Reading a Nanobody Interface Through Its Variants

The target is a non-specific lipid-transfer protein from the walnut family, Juglandaceae.

Target sequence: MERKTNLMAFGLMMMLLILSATTARADLCQDALKSLMPCFAFLTGFSPPPPNAGCCQGAQDVLNKATTSADRKALCVCFKNVIGQGGILPDRAEQLPELCNVKTPVPIRSDVDCDKL

Starting nanobody, numbered sequentially along the chain: EVQLLESGGGLVQPGGSLRLSCAASGFTYGYLYMIWVRQAPGKGPEWVSGIDDETGKTYYARSVEGRFTISRDNSKNTLYLQMNSLRAEDTAVYYCAKFQFRPGGGIVILRPHRGQGTLVTVSS

The predicted pose of the binder on its target:
């Protein structure tokens, strides 16, 4: 009786952990894109350099959230997908960290192998 | 397909006020970031202000902070720019644009839609 209860508790706990990890990863991409919304005018060429202060603060906020290798891989995939949809000027995406004085381990390019982070 | 129509521009004296409107038509969903950009005669475009529609957080260029207020009426799908204490250097054609992405973080529509703009002339 106790062993069956423990096995059901472990199974439920593992399902909750899997759901939490999946949700956190999806939320990370969404949160990053929200933080970078002030950059979209710069990134698309709608406005000229430099990026505005809200954009650069958003870039720093994204870095502060990317604390693990899994976070960095998830963001790499997220950014690669967004750039691959078109609309973002690739040279502006690549220049953004330097223009904002943000040191990022997550490359912002469409040609990155995200598995090698 | 969303279309944007700017209005409310005109001739105003220095120190005066104007309220610009940007009416959006069509269906939208997801997260929205909406902006105002202006282009003075003979100059390149300049970002003026932006609003995160979900949180209401607003952003301003230093040149307009404290004088301009961006806002949105979600019930009418309309973006506003209240411009106070206008100066000659605020003379420009003003354009609105929007950027949206869908919940779940995977799809982003970054091609801004804009119209012909609305002319603001600040002159004695």
């Amino acid at each position: 009786m106790e062993r069956k209860t423990n096995l059901m508790a472990f199974g439920l706990m593992m399902m909750l952990l899997i759901l939490s990890a999946t949700t956190a990863r999806a939320d990370l991409c969404q949160d990053a894109l929200k933080s970078l919304m002030p950059c979209f005018a710069f990134l698309t060429g709608f406005s000229p350099p430099p990026p505005n202060a809200g954009c650069c603060q958003g870039a720093q906020d994204v870095l502060n959230k990317a604390t693990t290798s899994a976070d960095r891989k998830a963001l790499c995939v997220c950014f690669k997908n967004v750039i691959g949809q078109g609309g973002i000027l690739p040279d502006r995406a690549e220049q953004l960290p330097e223009l904002c004085n943000v040191k990022t381990p997550v490359p912002i390019r469409s040609d990155v192998d995200c598995d090698k982070l | 397909e969303v279309q944007l129509l700017e209005s409310g521009g005109g001739l105003v004296q220095p120190g005066g006020s104007l309220r610009l409107s940007c009416a959006a038509s069509g269906f939208t969903y997801g997260y929205l970031y909406m902006i105002w950009v202006r282009q003075a005669p003979g100059k390149g475009p300049e970002w003026v202000s932006g609003i995160d529609d979900e949180t209401g957080k607003t952003y301003y260029a230093r040149s307009v902070e404290g004088r301009f207020t961006i806002s949105r009426d979600n019930s009418k799908n309309t973006l506003y720019l209240q411009m106070n204490s206008l100066r000659a250097e605020d003379t420009a054609v003003y354009y609105c644009a929007k950027f949206q992405f869908r919940p779940g973080g995977g799809i982003v529509i970054l091609r801004p839609h804009r119209g012909q703009g609305t002319l603001v002339t600040v002159s004695s």

Nothing here is measured: all structures and effects on binding are computed predictions.

The first variant is Pro112Ile, in the binder's CDR3, where the proline rests against target Phe46. Would it bind more weakly than the starting design, or more strongly?

Result: Probably neither; the two are predicted to be roughly equal. Ile112 touches target Gly87 instead of Phe46, while binder Val108 reaches target Cys29 and binder Leu110 gains a backbone hydrogen bond to target Gln85. Gains and losses may cancel, and the start remains the working design.

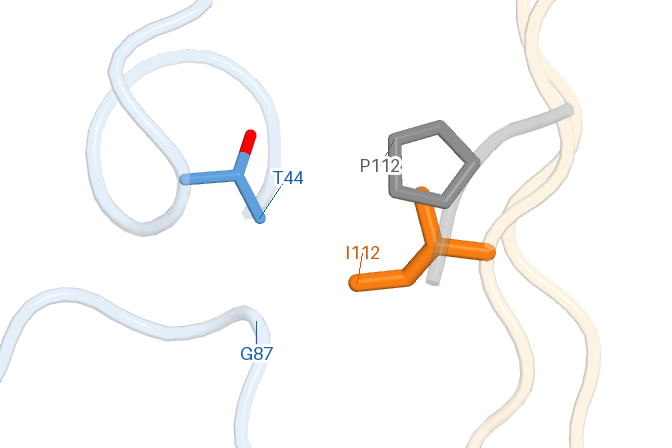
Pro112Ile near target Thr44 and Gly87, with the old binder laid onto the new pose, the old side chain gray, the new one orange and target residues blue. The close-ups each come from a single predicted structure, whose polar contacts are dashed; only those that persist from model to model count as bonds in the text.

Also in CDR3, Phe99 lies against target Phe40 and Thr44, while Arg111 has no lasting contact with the target. Would Phe99Leu with Arg111Ser make the binder better?

Result: Probably not; it looks worse. The complex cannot be placed reliably, so its contacts are unknown. Leucine may cover less surface than the ring, though either mutation could be responsible.

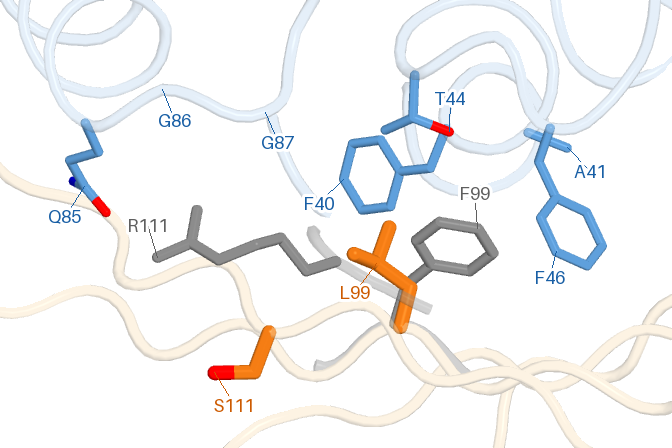
Phe99Leu and Arg111Ser laid onto the earlier pose, near target Phe40, Thr44, Phe46 and Gln85.

Tyr33 in CDR1 touches target Met37 and Pro38, and Tyr59 in CDR2 touches target Pro38 and Gly54. Does Tyr33Leu with Tyr59Ser give better affinity than the working design has?

Result: No, poorer predicted affinity. No dependable pose emerges. Removing both rings around target Pro38 plausibly costs packing, but their shares cannot be separated.

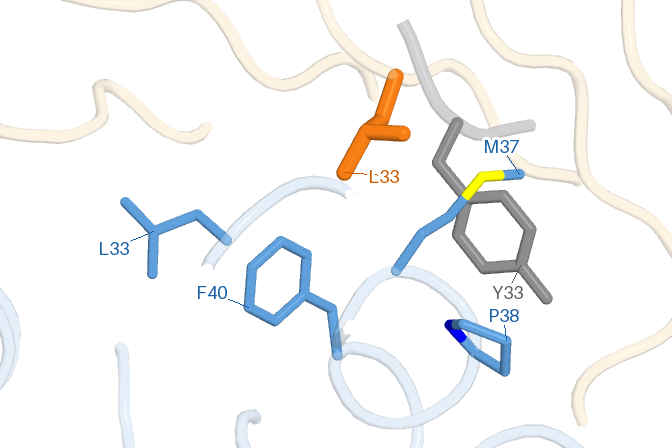
Tyr33Leu beside target Leu33, Met37, Pro38 and Phe40.

Now Phe99Glu puts an acid in place of the ring that meets target Phe40 and Thr44, again alongside Arg111Ser. Would this variant bind more weakly or more strongly?

Result: Much more weakly, by prediction. The binding geometry is uncertain, but burying a charge against target Phe40 would probably cost more than placing leucine there.

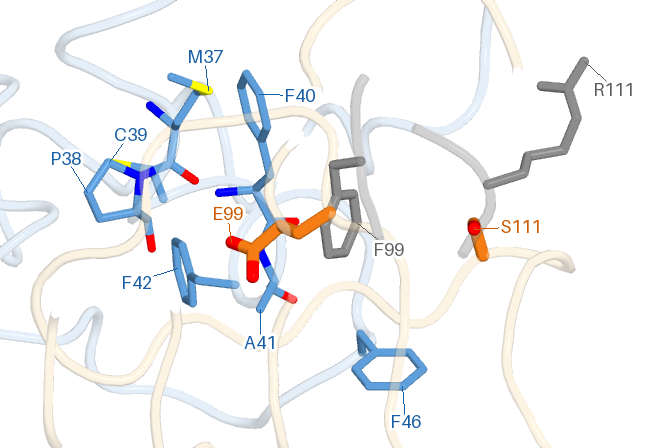
Phe99Glu and Arg111Ser laid onto the earlier pose, near target Met37, Phe40, Ala41 and Phe46.

In CDR3, Ala97 and Pro112 both touch Phe46, on a target loop. Would Ala97Ile with Pro112Val improve the binder?

Result: Probably, yes, and both enter the working design. The new side chains still meet target Phe46, and binder Phe99 joins them, although binder Asp52 leaves target Met37. Branched hydrophobic groups may enclose the ring more snugly, but neither mutation can take the credit alone.

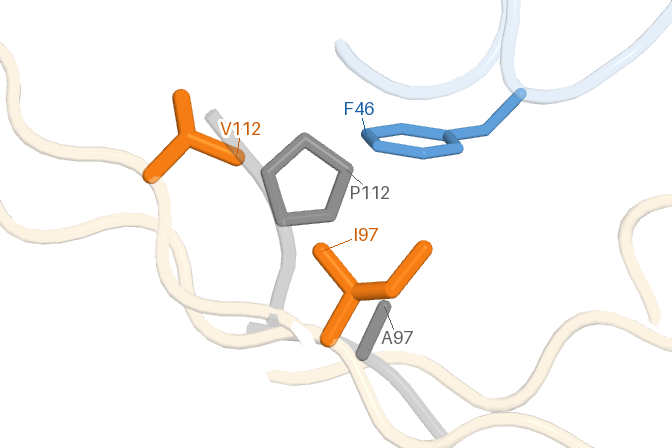
Ala97Ile and Pro112Val with target Phe46.

Gly104, in CDR3, has no regular partner on the target. Does Gly104Val give the binder better affinity?

Result: Yes, better predicted affinity, and the mutation is kept. Valine has no regular partner either, but neighboring Pro103 now meets target Gln30. Replacing a flexible glycine may steady the loop in a useful shape, an indirect effect that the contacts cannot establish.

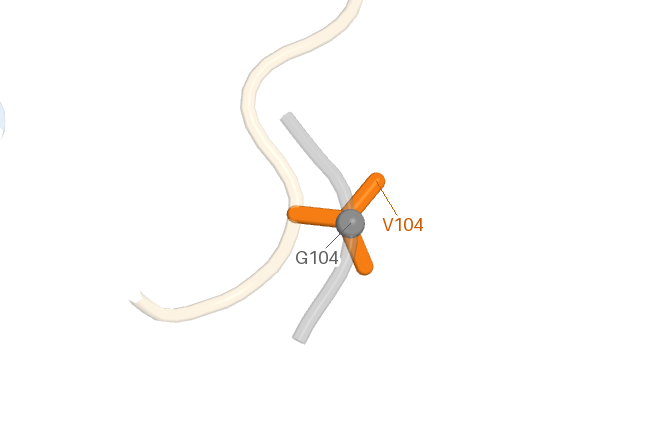
Gly104Val, with no target residue close enough to draw.

Leu32 in CDR1 only grazes target Met37. Leu110 in CDR3 nestles against target Phe40 and Ile88, and its backbone hydrogen-bonds to target Gln85. Would Leu32Pro with Leu110Thr weaken binding or strengthen it?

Result: Weaken it greatly, the prediction says. Pro32 makes no persistent contact, and Thr110 keeps the backbone bond but trades its packing partners for target Val82. Binder Arg114 gains target Phe46, while binder Phe99, Phe101 and Pro103 lose target Phe46, Met37 and Gln30, respectively. Threonine may be too short and polar here, and proline may distort CDR1.

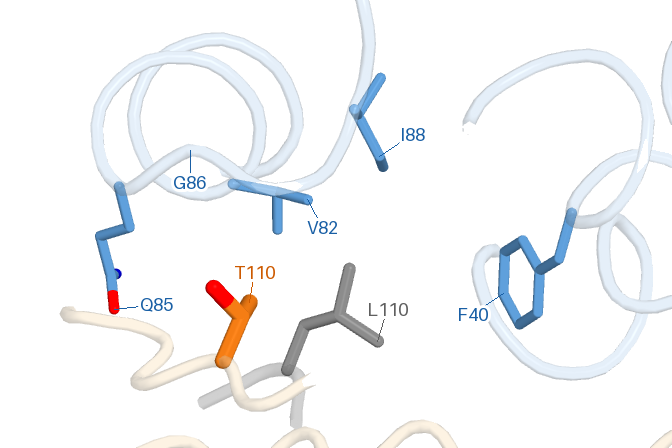
Leu110Thr among target Phe40, Val82, Gln85 and Ile88.

In the working design, CDR3 Pro103 leans on Gln30 in a target helix. Would Pro103Arg make a better binder?

Result: Probably not; it looks worse. Arginine touches target Ala26 and forms a salt bridge with target Asp27. Binder Leu110 gains target Val82 but loses Phe40, and binder Trp47 and Tyr59 lose target Asn52 and Gly54. An exposed salt bridge may not repay the lost packing or the loss of proline's rigidity.

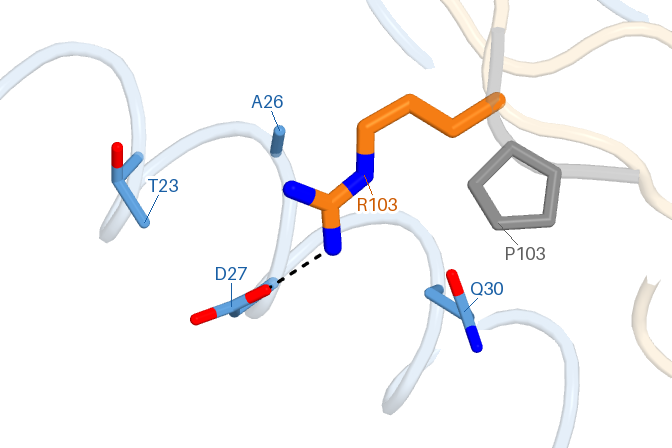
Pro103Arg near target Ala26, Asp27 and Gln30.

Consider Leu110Lys alone, replacing the CDR3 leucine that sits against target Phe40 and Ile88. Does it raise affinity?

Result: No, predicted affinity is far poorer. Lysine keeps both partners and the backbone bond to target Gln85, and even adds contact with target Val82 and a hydrogen bond to the backbone of target Gly86. The contacts alone do not explain the drop. A likely cost is stripping water from a charged group in a hydrophobic site.

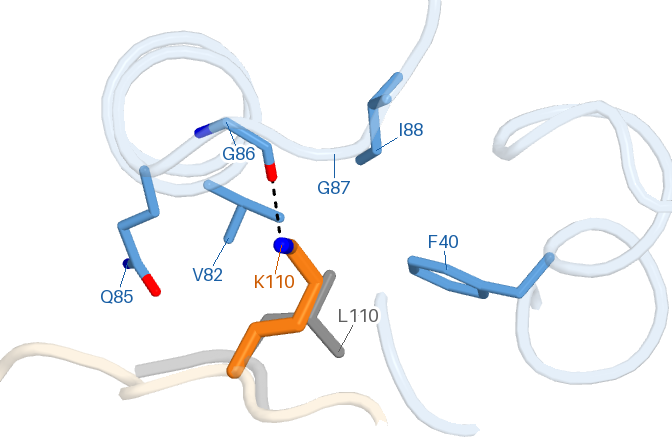
Leu110Lys among target Phe40, Val82, Gln85, Gly86 and Ile88.

Arg102, in CDR3, makes no consistent contact with the target. Would the Arg102Gly variant bind more weakly than the working design, or more strongly?

Result: More strongly, by prediction, so it becomes the working design. Glycine merely brushes target Gln30, but adjacent Phe101 gains packing against target Gln30 and Lys34, plus a backbone hydrogen bond to that glutamine. Binder Tyr33, Trp47 and Tyr59 give up target Pro38, Asn52 and Gly54. Glycine's freedom may let its neighbor settle closer to the helix.

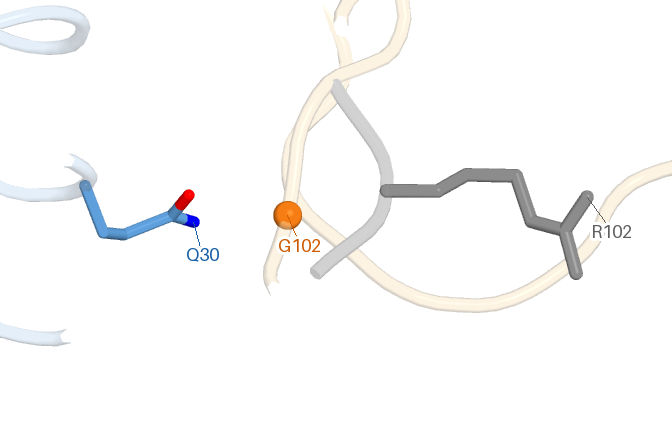
Arg102Gly beside target Gln30.

Tyr31 in CDR1 lies along target Lys34, and binder Phe99 still covers target Phe40 and Thr44. Would Tyr31Leu with Phe99Lys improve the design?

Result: Probably not; it looks far worse. There is no trustworthy pose to inspect. A charge at binder position 99 is again a reasonable suspect, although losing the tyrosine may also matter.

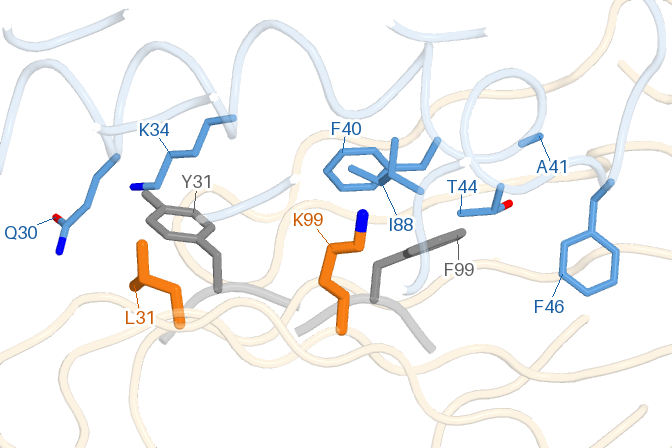
Tyr31Leu and Phe99Lys with target Lys34, Phe40, Thr44 and Phe46.

CDR1 Tyr33 now rests on target Met37, while CDR3 Ile109 just skims target Gln85. Does Tyr33Leu with Ile109Asn give better affinity?

Result: No, computed affinity is poorer. The new leucine touches target Met37 and Phe40, and the asparagine packs against and hydrogen-bonds to target Gln85, so the contacts offer no clear explanation. Both variants containing Tyr33Leu fare worse, which hints that the tyrosine matters, but neither isolates it.

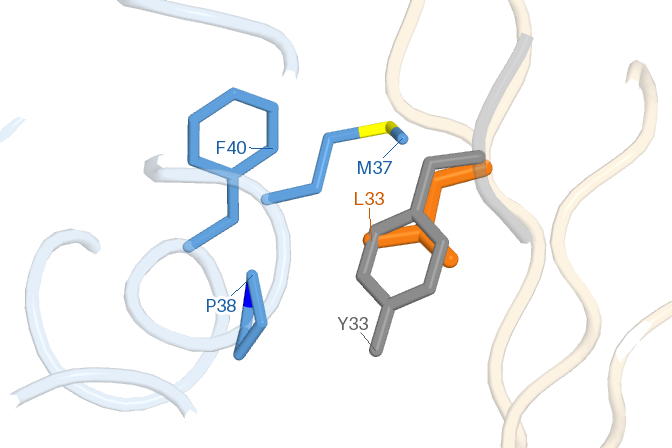
Tyr33Leu near target Met37, Pro38 and Phe40.

Take Phe99Glu by itself, changing only the CDR3 ring that contacts target Phe40 and Thr44. Would binding be weaker or stronger?

Result: Far weaker, the model predicts. Glutamate still touches target Phe40 and hydrogen-bonds to the backbone of target Ala41, but leaves Thr44. Binder Tyr31, Tyr33 and Trp47 gain contacts, while binder Phe101 loses its bond to target Gln30 and binder Pro103 leaves target Ala26. This mutation is enough for a large loss, probably because a hydrogen bond cannot pay for burying a carboxylate.

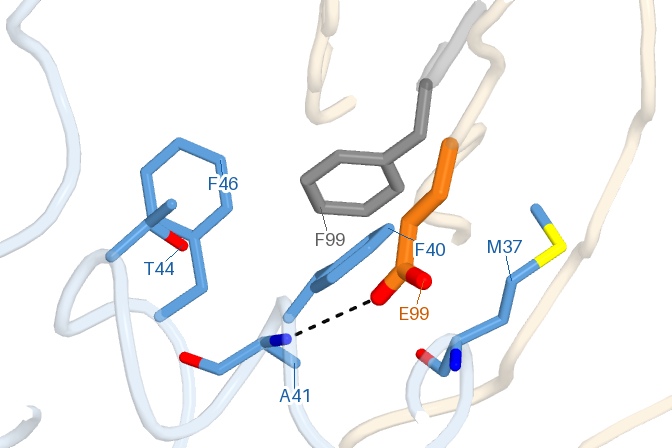
Phe99Glu beside target Phe40, Ala41 and Thr44.

Ile35 in CDR1 scarcely reaches target Ala41. Phe101 in CDR3 spans target Gln30, Leu33, Lys34, Met37 and Phe40, with its backbone bonded to that glutamine. Would Ile35Asp with Phe101Pro make the binder better?

Result: Probably not; it looks much worse. Asp35 stays marginal, and Pro101 reaches only target Leu33 and Met37. The backbone bonds from binder positions 101 and 110 disappear, although binder Tyr33, Tyr59 and Ile109 gain contacts. Proline lacks both a broad aromatic face and an amide hydrogen, and aspartate may be poorly tolerated at an inward-facing position, so either could contribute.

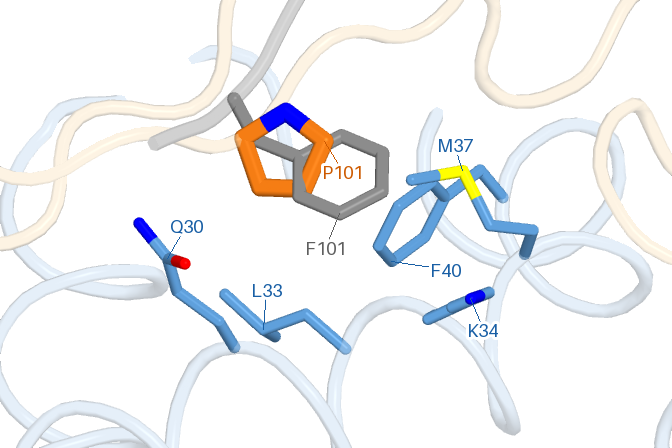
Phe101Pro against target Gln30, Leu33, Lys34, Met37 and Phe40.

Phe101Met exchanges that same ring, spread along the target helix from Gln30 to Phe40, for a flexible hydrophobic chain. Does it improve affinity?

Result: No, expected affinity is poorer. Methionine retains only target Leu33 and Lys34, the backbone bond to target Gln30 is gone, and binder Pro103 loses target Ala26. Hydrophobicity alone seems insufficient without the ring's breadth.

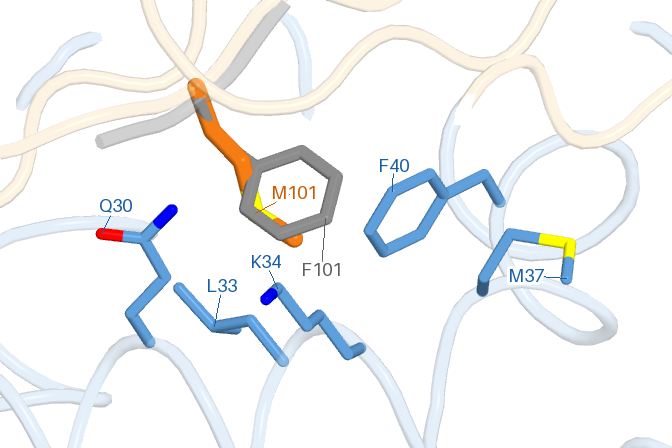
Phe101Met against target Gln30, Leu33, Lys34, Met37 and Phe40.

Tyr31Phe removes the hydroxyl from the CDR1 ring on target Lys34, and Phe99Met replaces the CDR3 ring on target Phe40 and Thr44. Together, would they weaken binding or strengthen it?

Result: Predicted binding is far weaker. Phe31 keeps target Lys34 and adds Gln30, whereas Met99 holds only target Phe40. Binder Phe101 loses its bond to target Gln30, and binder Pro103 leaves target Ala26. The mutations are not separated, but every variant replacing Phe99 fares worse, suggesting that aromatic shape matters there as well as lack of charge.

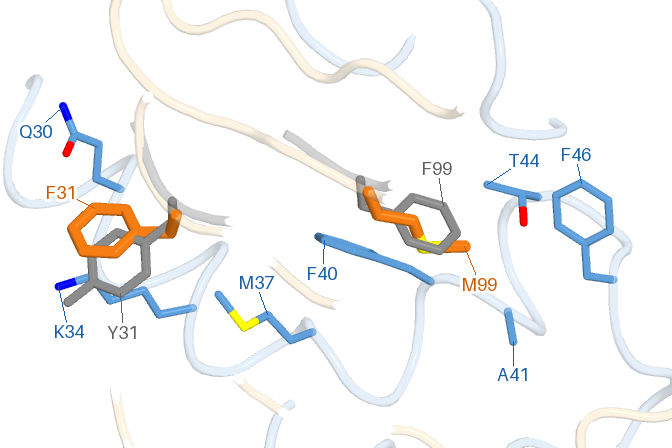
Tyr31Phe and Phe99Met with target Gln30, Lys34, Phe40 and Thr44.

The best design of the series carries Ala97Ile, Arg102Gly, Gly104Val and Pro112Val. It is predicted to be far better than the start, with a confidently modelled interface.

Final sequence: EVQLLESGGGLVQPGGSLRLSCAASGFTYGYLYMIWVRQAPGKGPEWVSGIDDETGKTYYARSVEGRFTISRDNSKNTLYLQMNSLRAEDTAVYYCIKFQFGPVGGIVILRVHRGQGTLVTVSS

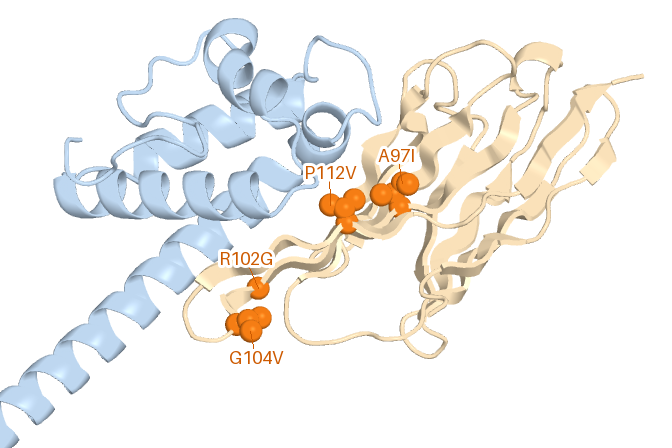
The final complex, with the target pale blue, the binder pale orange and side chains that differ from the start as orange spheres.

What, then, does this target want from a binder? The predictions favor a largely hydrophobic CDR3. Binder Phe99 covers target Phe40 and Thr44, binder Phe101 lies along the helix from target Gln30 to Phe40, and both appear to need their rings. Binder Leu110 supplies an uncharged aliphatic chain for target Phe40, Val82 and Ile88. Binder Ile97 joins framework Val37, Pro45 and Arg114 around target Phe46, while the CDR3 backbone hydrogen-bonds to target Gln30 and Gln85.

Around this core, the predictions favor keeping binder Tyr31, Tyr33 and Tyr59 against target Lys34, Met37 and Pro38, and combining Ile97 with Val112, though that evidence comes from paired mutations. They also favor glycine, proline and valine at binder positions 102 to 104, probably for loop shape. They argue against charges at binder positions 99 and 110, against nonaromatic replacements for the two phenylalanines, and against assuming that an extra hydrogen bond or salt bridge makes a better binder.